# Designing a minibinder against an ascorbate-specific EIIA component

The target is the ascorbate-specific PTS system EIIA component from Oscillospiraceae.

Target sequence: MLRDLIKQERCVFHEGFERWEDALAAGVEPLVRCGAVDQAYGDKIVEAVRAYGPYIVICPDVCLPHASAKELVHQTAVSLMICRKSVAFSGDPAERARLFFSVAAVDEDAHLENLQAIMALVEREEVIAALCQAKTPEDLCELTERFGI

Starting binder: MRRRRRREFEIEIDEELAEILFEKYGDSLLELFERFVKRARDRDDDVSVEFEFDDDDDYADFEIYANDDTVARRFVFLLHYFVERAEEEEEQ

Folding the sequences together gives this model.
């Protein structure tokens, strides 16, 4: 998965965000740029988090932004945004993220498969830590070799 | 082991949405729950999921408990995923 994201230029880096809404919008930008989703897709993710809380946070430092917005999705795609500073979704310290795996899919089976592949990728705490320290696509390439990911 | 703080998550959905969820995604939810229990066992976590669906009420309620935040959040995330799929079915 990570090798494909690097090859497709869907890995972006940011210092951080004061507002989680801005972080979610920035995280989907690679998907907007490649035509996988309409620009409004980020707004749908924000609406979902407001409605259900930050359920997209799956473990320390990792979230998987996505939304039910079939009309706005044109291709199955994933992007990764890495923030140098953690972004807070709430006052709960467990509801913060540095790694934003934005996910869109036109097919339900592919969607679930991508979500589970990301969850498997970040199962290892050392992988999360290394991803959080990456500053360039070249850093990410080294991680694919080191961890076989 | 002496001080364990259980994390609690709650998902409340209306009766009609719950019926769609179980009708369309019941097998997927069972698989999700089995994976949750297996993951909890592998981490020696004391977990529980409580579900109440009442034909006379207007809601269904999932209450999820775990000591390891990561164990619970993975289950909660995927449960929300299937709730979103059920919402799409309801809107169509």

Every structure and outcome here is computed rather than measured.

## The rim and the central helix

Problem: Would Y to N at position 25 and D to N at 69 be a predicted gain or loss for the starting binder, our template?

Solution: A large loss, with no reliable pose. Y25 in helix 1 only grazes the target's E108, and D69 in helix 2 its A94, so contacts explain little.

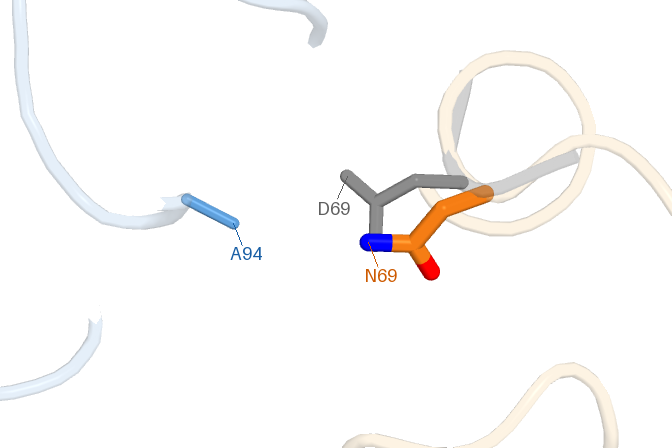
D to N at 69 near target A94, with the old side chain gray, the new orange and target residues blue. Dashes in these pictures mark polar contacts in a single prediction; the discussion ignores those that don't recur across predictions.

Problem: Do V to K at position 83 and R to E at 85, both in helix 2, help or hurt predicted binding?

Solution: They hurt. Position 83 loses its faint touch on target Y52. E85 pairs with target K70 but sits near the acidic E108, where arginine packs in the template, so repulsion may contribute.

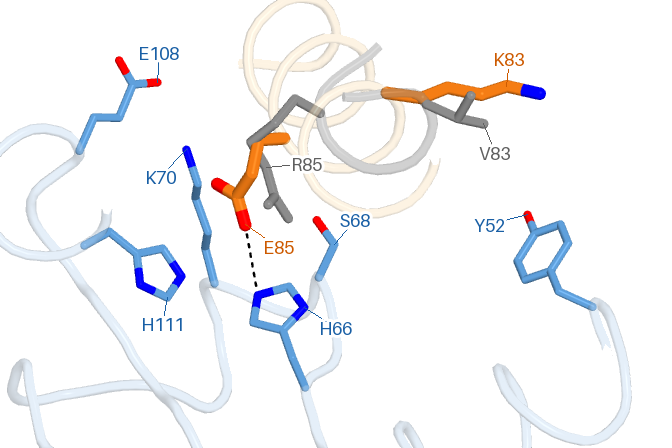
R to E at 85 and V to K at 83, with target Y52, K70 and E108.

Problem: After R to N at position 35, D to Y at 69 and R to M at 73, is modelled binding more or less avid?

Solution: Far less, it seems, with docking uncertain. R35 only brushes target Q116, but R73 packs against target I58 and pairs with E95, a salt bridge methionine cannot make.

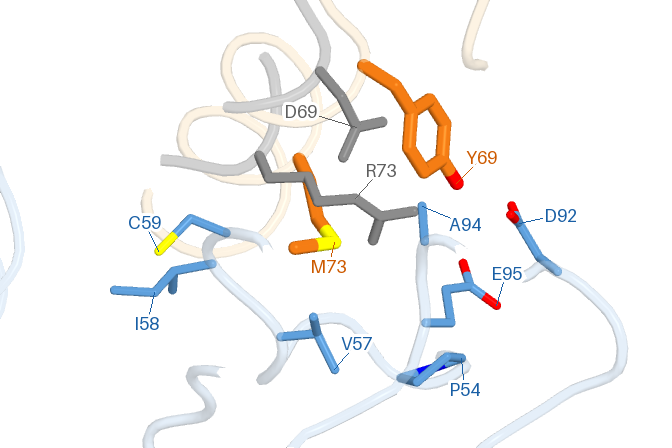
R to M at 73 and D to Y at 69, overlaid on the earlier pose, with target I58, A94 and E95.

Problem: With T to W at position 70, R to M at 74, F to T at 77 and E to R at 89, is predicted binding worse?

Solution: Yes, much worse, and no dependable pose emerges. F77 fills a largely hydrophobic target pocket of Y55, I56, I58, L64, H66, L115 and M119, probably too roomy for threonine. Replacing R74, paired with target E123, or enlarging T70 against target C59 could also contribute.

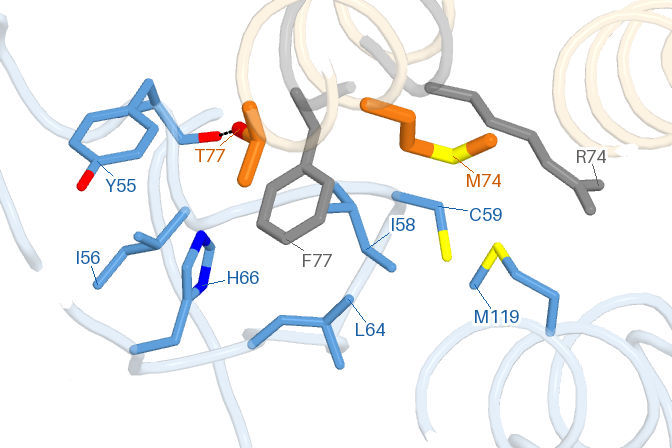
F to T at 77 and R to M at 74, with target Y55, I58, L64 and M119.

Problem: Would D to E at position 55, R to K at 74, Y to F at 81 and E to S at 91 be a predicted gain or loss?

Solution: Neither, so the template stays. F81 loses tyrosine's hydrogen bond to the target's E108 backbone but still rests on H111 and L115, suggesting the ring matters more than the hydroxyl. K74 trades target M119 and E123 for I58. Binder positions 55 and 91 make no lasting contact.

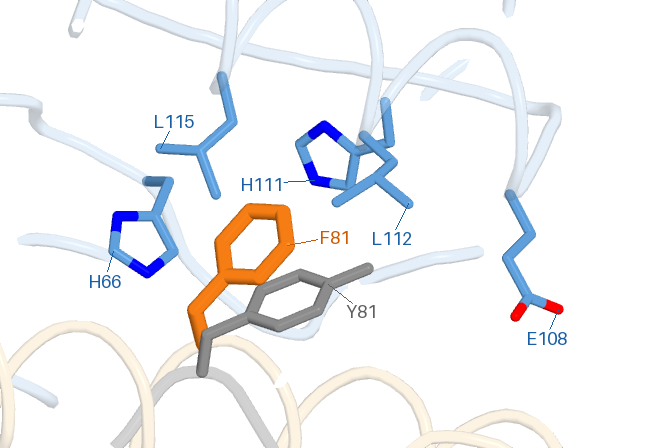
Y to F at 81, with target E108, H111 and L115.

Problem: Do D to L at position 69 and F to R at 82 help or hurt predicted binding?

Solution: They hurt badly, leaving the pose unresolved, though neither original residue grips the target. Perhaps D69 stabilizes the start of helix 2, or a charge at 82 disturbs the binder's fold.

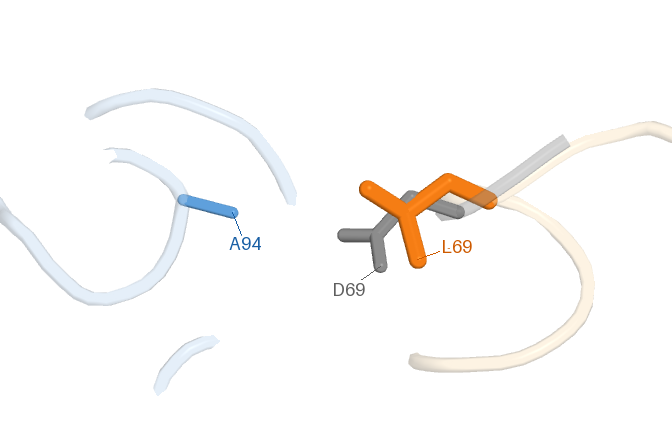
D to L at 69, with target A94.

Problem: After R to N at positions 39, 73 and 85 and R to V at 74, is modelled binding more or less avid?

Solution: Far less, apparently, with no credible docking. In the template, R39 and R74 pair with target E123, R73 pairs with E95, and R85 lies against E108. Short, neutral replacements plausibly leave these acids without partners.

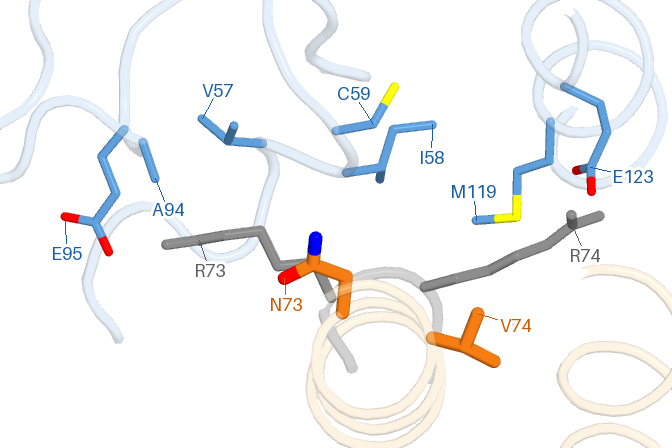
R to N at 73 and R to V at 74, overlaid on the earlier pose, with target E95 and E123.

Problem: With F to M at position 77 and H to K at 80, is predicted binding worse?

Solution: Yes, far worse, and placement is uncertain. Flexible chains replace one ring in the target's pocket and another against its Y52 and Y55. Flat surfaces may matter at either site.

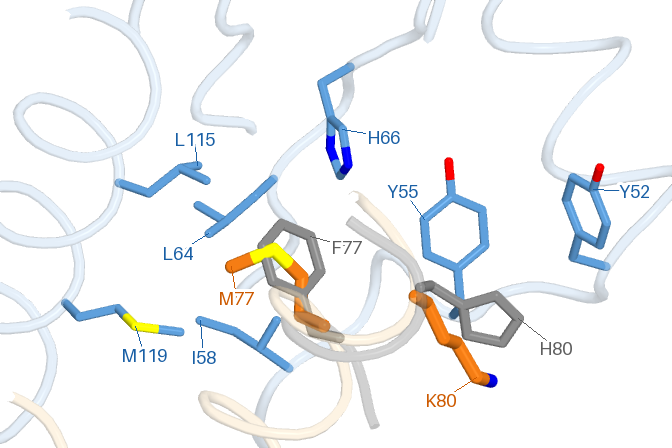
F to M at 77 and H to K at 80, with target Y52, Y55 and L115.

Problem: Would T to N at position 70, Y to A at 81 and E to Q at 89 be a predicted gain or loss?

Solution: A large loss, without a trustworthy pose. Alanine cannot cover target H111, L112 and L115 as Y81 does, a likely cause, though T70's contact with target C59 is also at stake.

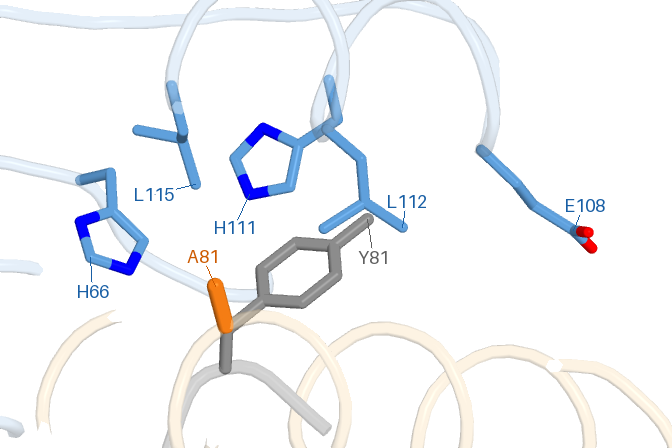
Y to A at 81, with target H111, L112 and L115.

## Around the target's Y52 and E123

Problem: Do E to R at position 12, H to Y at 80 and V to I at 83 help or hurt predicted binding?

Solution: They help, and this variant becomes the template. Y80 keeps histidine's partners, target Y52 and Y55, and its larger ring may fit them better. I83 still only skims Y52, and strand residue R12 makes no lasting contact. No mutation can be credited alone.

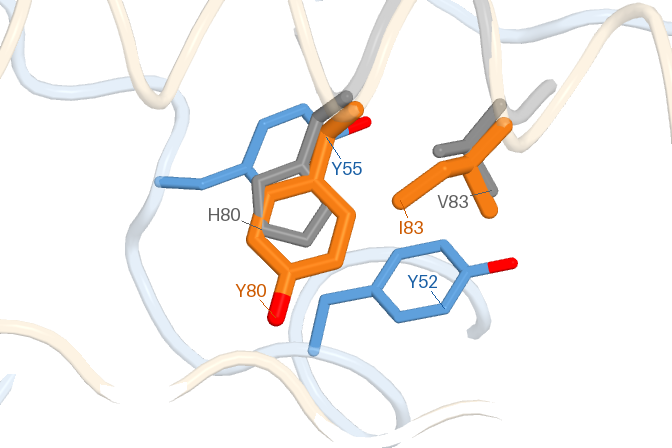
H to Y at 80 and V to I at 83, with target Y52 and Y55.

Problem: After R to Y at position 43 and E to P at 87, is modelled binding more or less avid?

Solution: Much less, it seems. Y43 in helix 1 touches target E123 but forfeits the salt bridge. P87 loses the hydrogen bond to target Y52 and may distort helix 2.

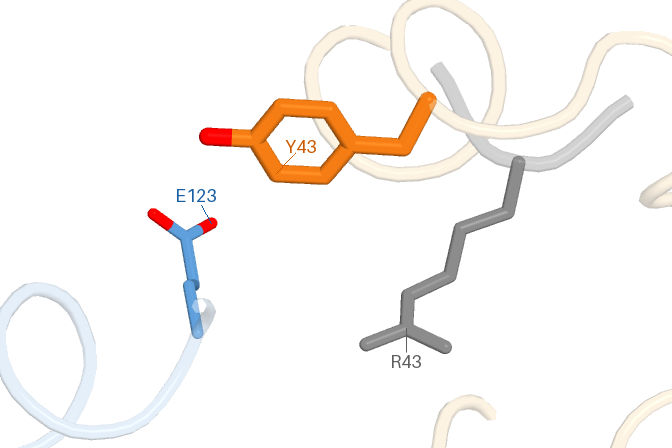
R to Y at 43 near target E123, with the old binder overlaid on the new pose.

Problem: With E to L at position 84 and E to Y at 88, is predicted binding worse?

Solution: No, it is better, and both mutations enter the template. L84 gives up a hydrogen bond to target Y55 and nestles against A48, Y52 and Y55. Y88 lies along target S68, A69 and K70 and hydrogen-bonds to E71, replacing a like-charge encounter. Added packing and relieved repulsion probably both contribute.

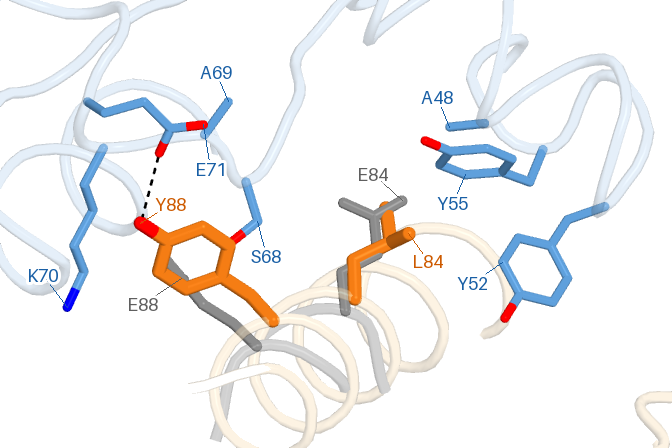
E to L at 84 and E to Y at 88, with target A48, Y52, Y55, K70 and E71.

Problem: Would Y to R at position 65, N to S at 67, R to K at 74 and L to I at 79 be a predicted gain or loss?

Solution: A gain, and all are carried forward. K74 keeps the salt bridge to target E123 but leaves M119; the others make no lasting target contact. Binder M1 newly meets target Y52, P54 and Y55, so the benefit may be indirect.

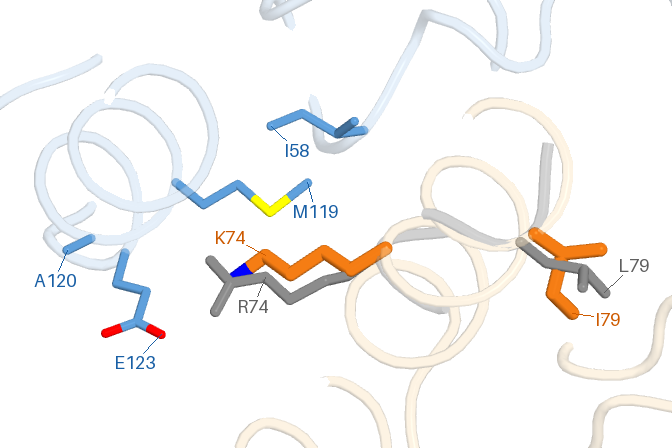
R to K at 74 and L to I at 79, with target M119 and E123.

## The flanks and the aromatic patch

Problem: Do R to K at position 43 and R to M at 85 help or hurt predicted binding?

Solution: They are neutral, and the template stays. K43 pairs with target E123, while K74 loses that pairing. M85 rests on target S68, shedding both attraction to E108 and repulsion from K70, which may cancel.

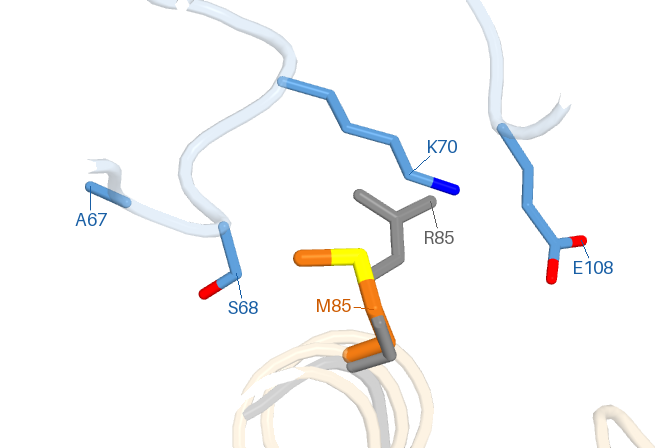
R to M at 85, with target S68, K70 and E108.

Problem: After F to H at position 36, Y to W at 81, I to L at 83 and L to F at 84, is modelled binding more or less avid?

Solution: Less, it seems. W81 reaches target L64 and V103, and F84 reaches H66, but the pose shifts, perhaps to accommodate their bulk. H36 loses target Q116, L83 loses Y52, and binder M1 comes away from Y52, P54 and Y55.

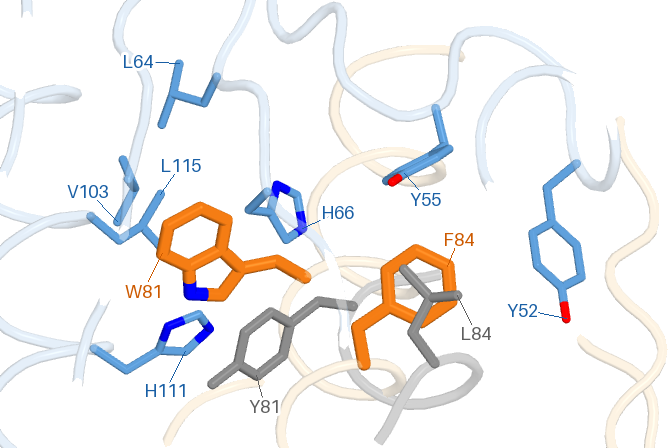
Y to W at 81 and L to F at 84, with target Y52, L64, H66 and V103.

Problem: With D to N at position 61, L to M at 78 and R to M at 85, is predicted binding worse?

Solution: No, it is comparable, so the template stands. M85 again settles on target S68, suggesting its charge is dispensable. M78 just grazes target M119, and strand residue N61 makes no lasting contact.

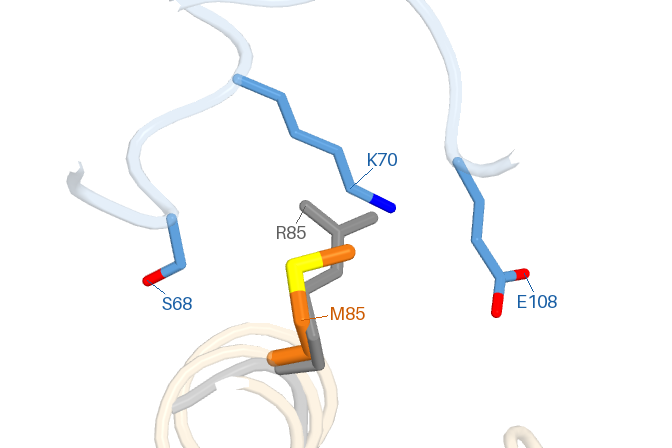
R to M at 85, with target S68, K70 and E108.

Problem: Would S to K at position 28 and F to L at 36 be a predicted gain or loss?

Solution: Neither, and the template is kept. In helix 1, L36 loses phenylalanine's packing on target Q116 and M119, while K28 reaches target L112, possibly compensating.

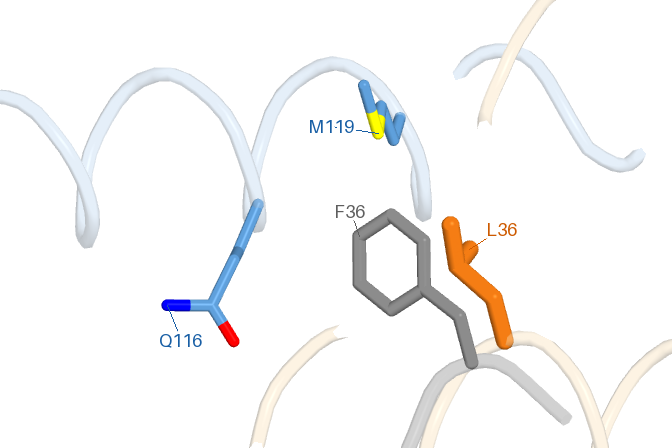
F to L at 36, with target Q116 and M119.

## What the target wants

The best design, predicted to bind far better than the start, carries R12, R65, S67, K74, I79, Y80, I83, L84 and Y88.

Final binder: MRRRRRREFEIRIDEELAEILFEKYGDSLLELFERFVKRARDRDDDVSVEFEFDDDDDYADFEIRASDDTVARKFVFLIYYFILRAEYEEEQ

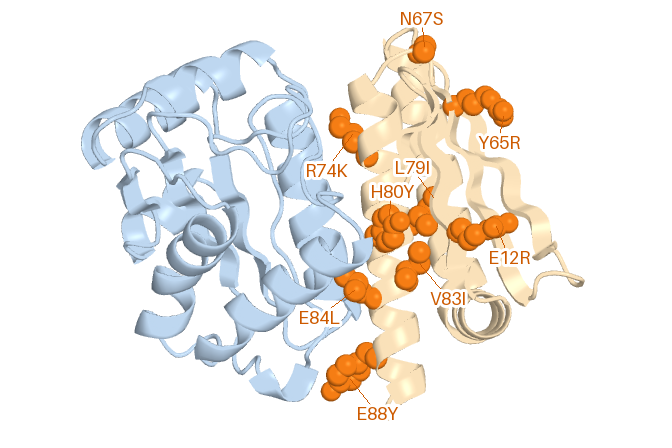
The final complex, with the target pale blue, the binder pale orange and changed side chains as orange spheres.

Mutations came in groups, so individual preferences are inferences. The predictions favor a helix 2 that puts F77 in the target's hydrophobic pocket and tyrosine or phenylalanine at 81 against its H111 and L115. They favor Y80 and L84 beside the target's Y52 and Y55, and Y88 along its S68 to E71 stretch.

Around that core, they favor positive side chains: R73 for target E95, and R39 with arginine or lysine at 43 and 74 near target E123. Position 85 tolerates methionine.

They disfavor variants that remove the rings at 77 or 81, enlarge 81 and 84 together, strip the positive rim, put an acid at 85 or place proline in helix 2. D69 also seems worth keeping: despite its faint contact, every variant replacing it loses a reliable pose.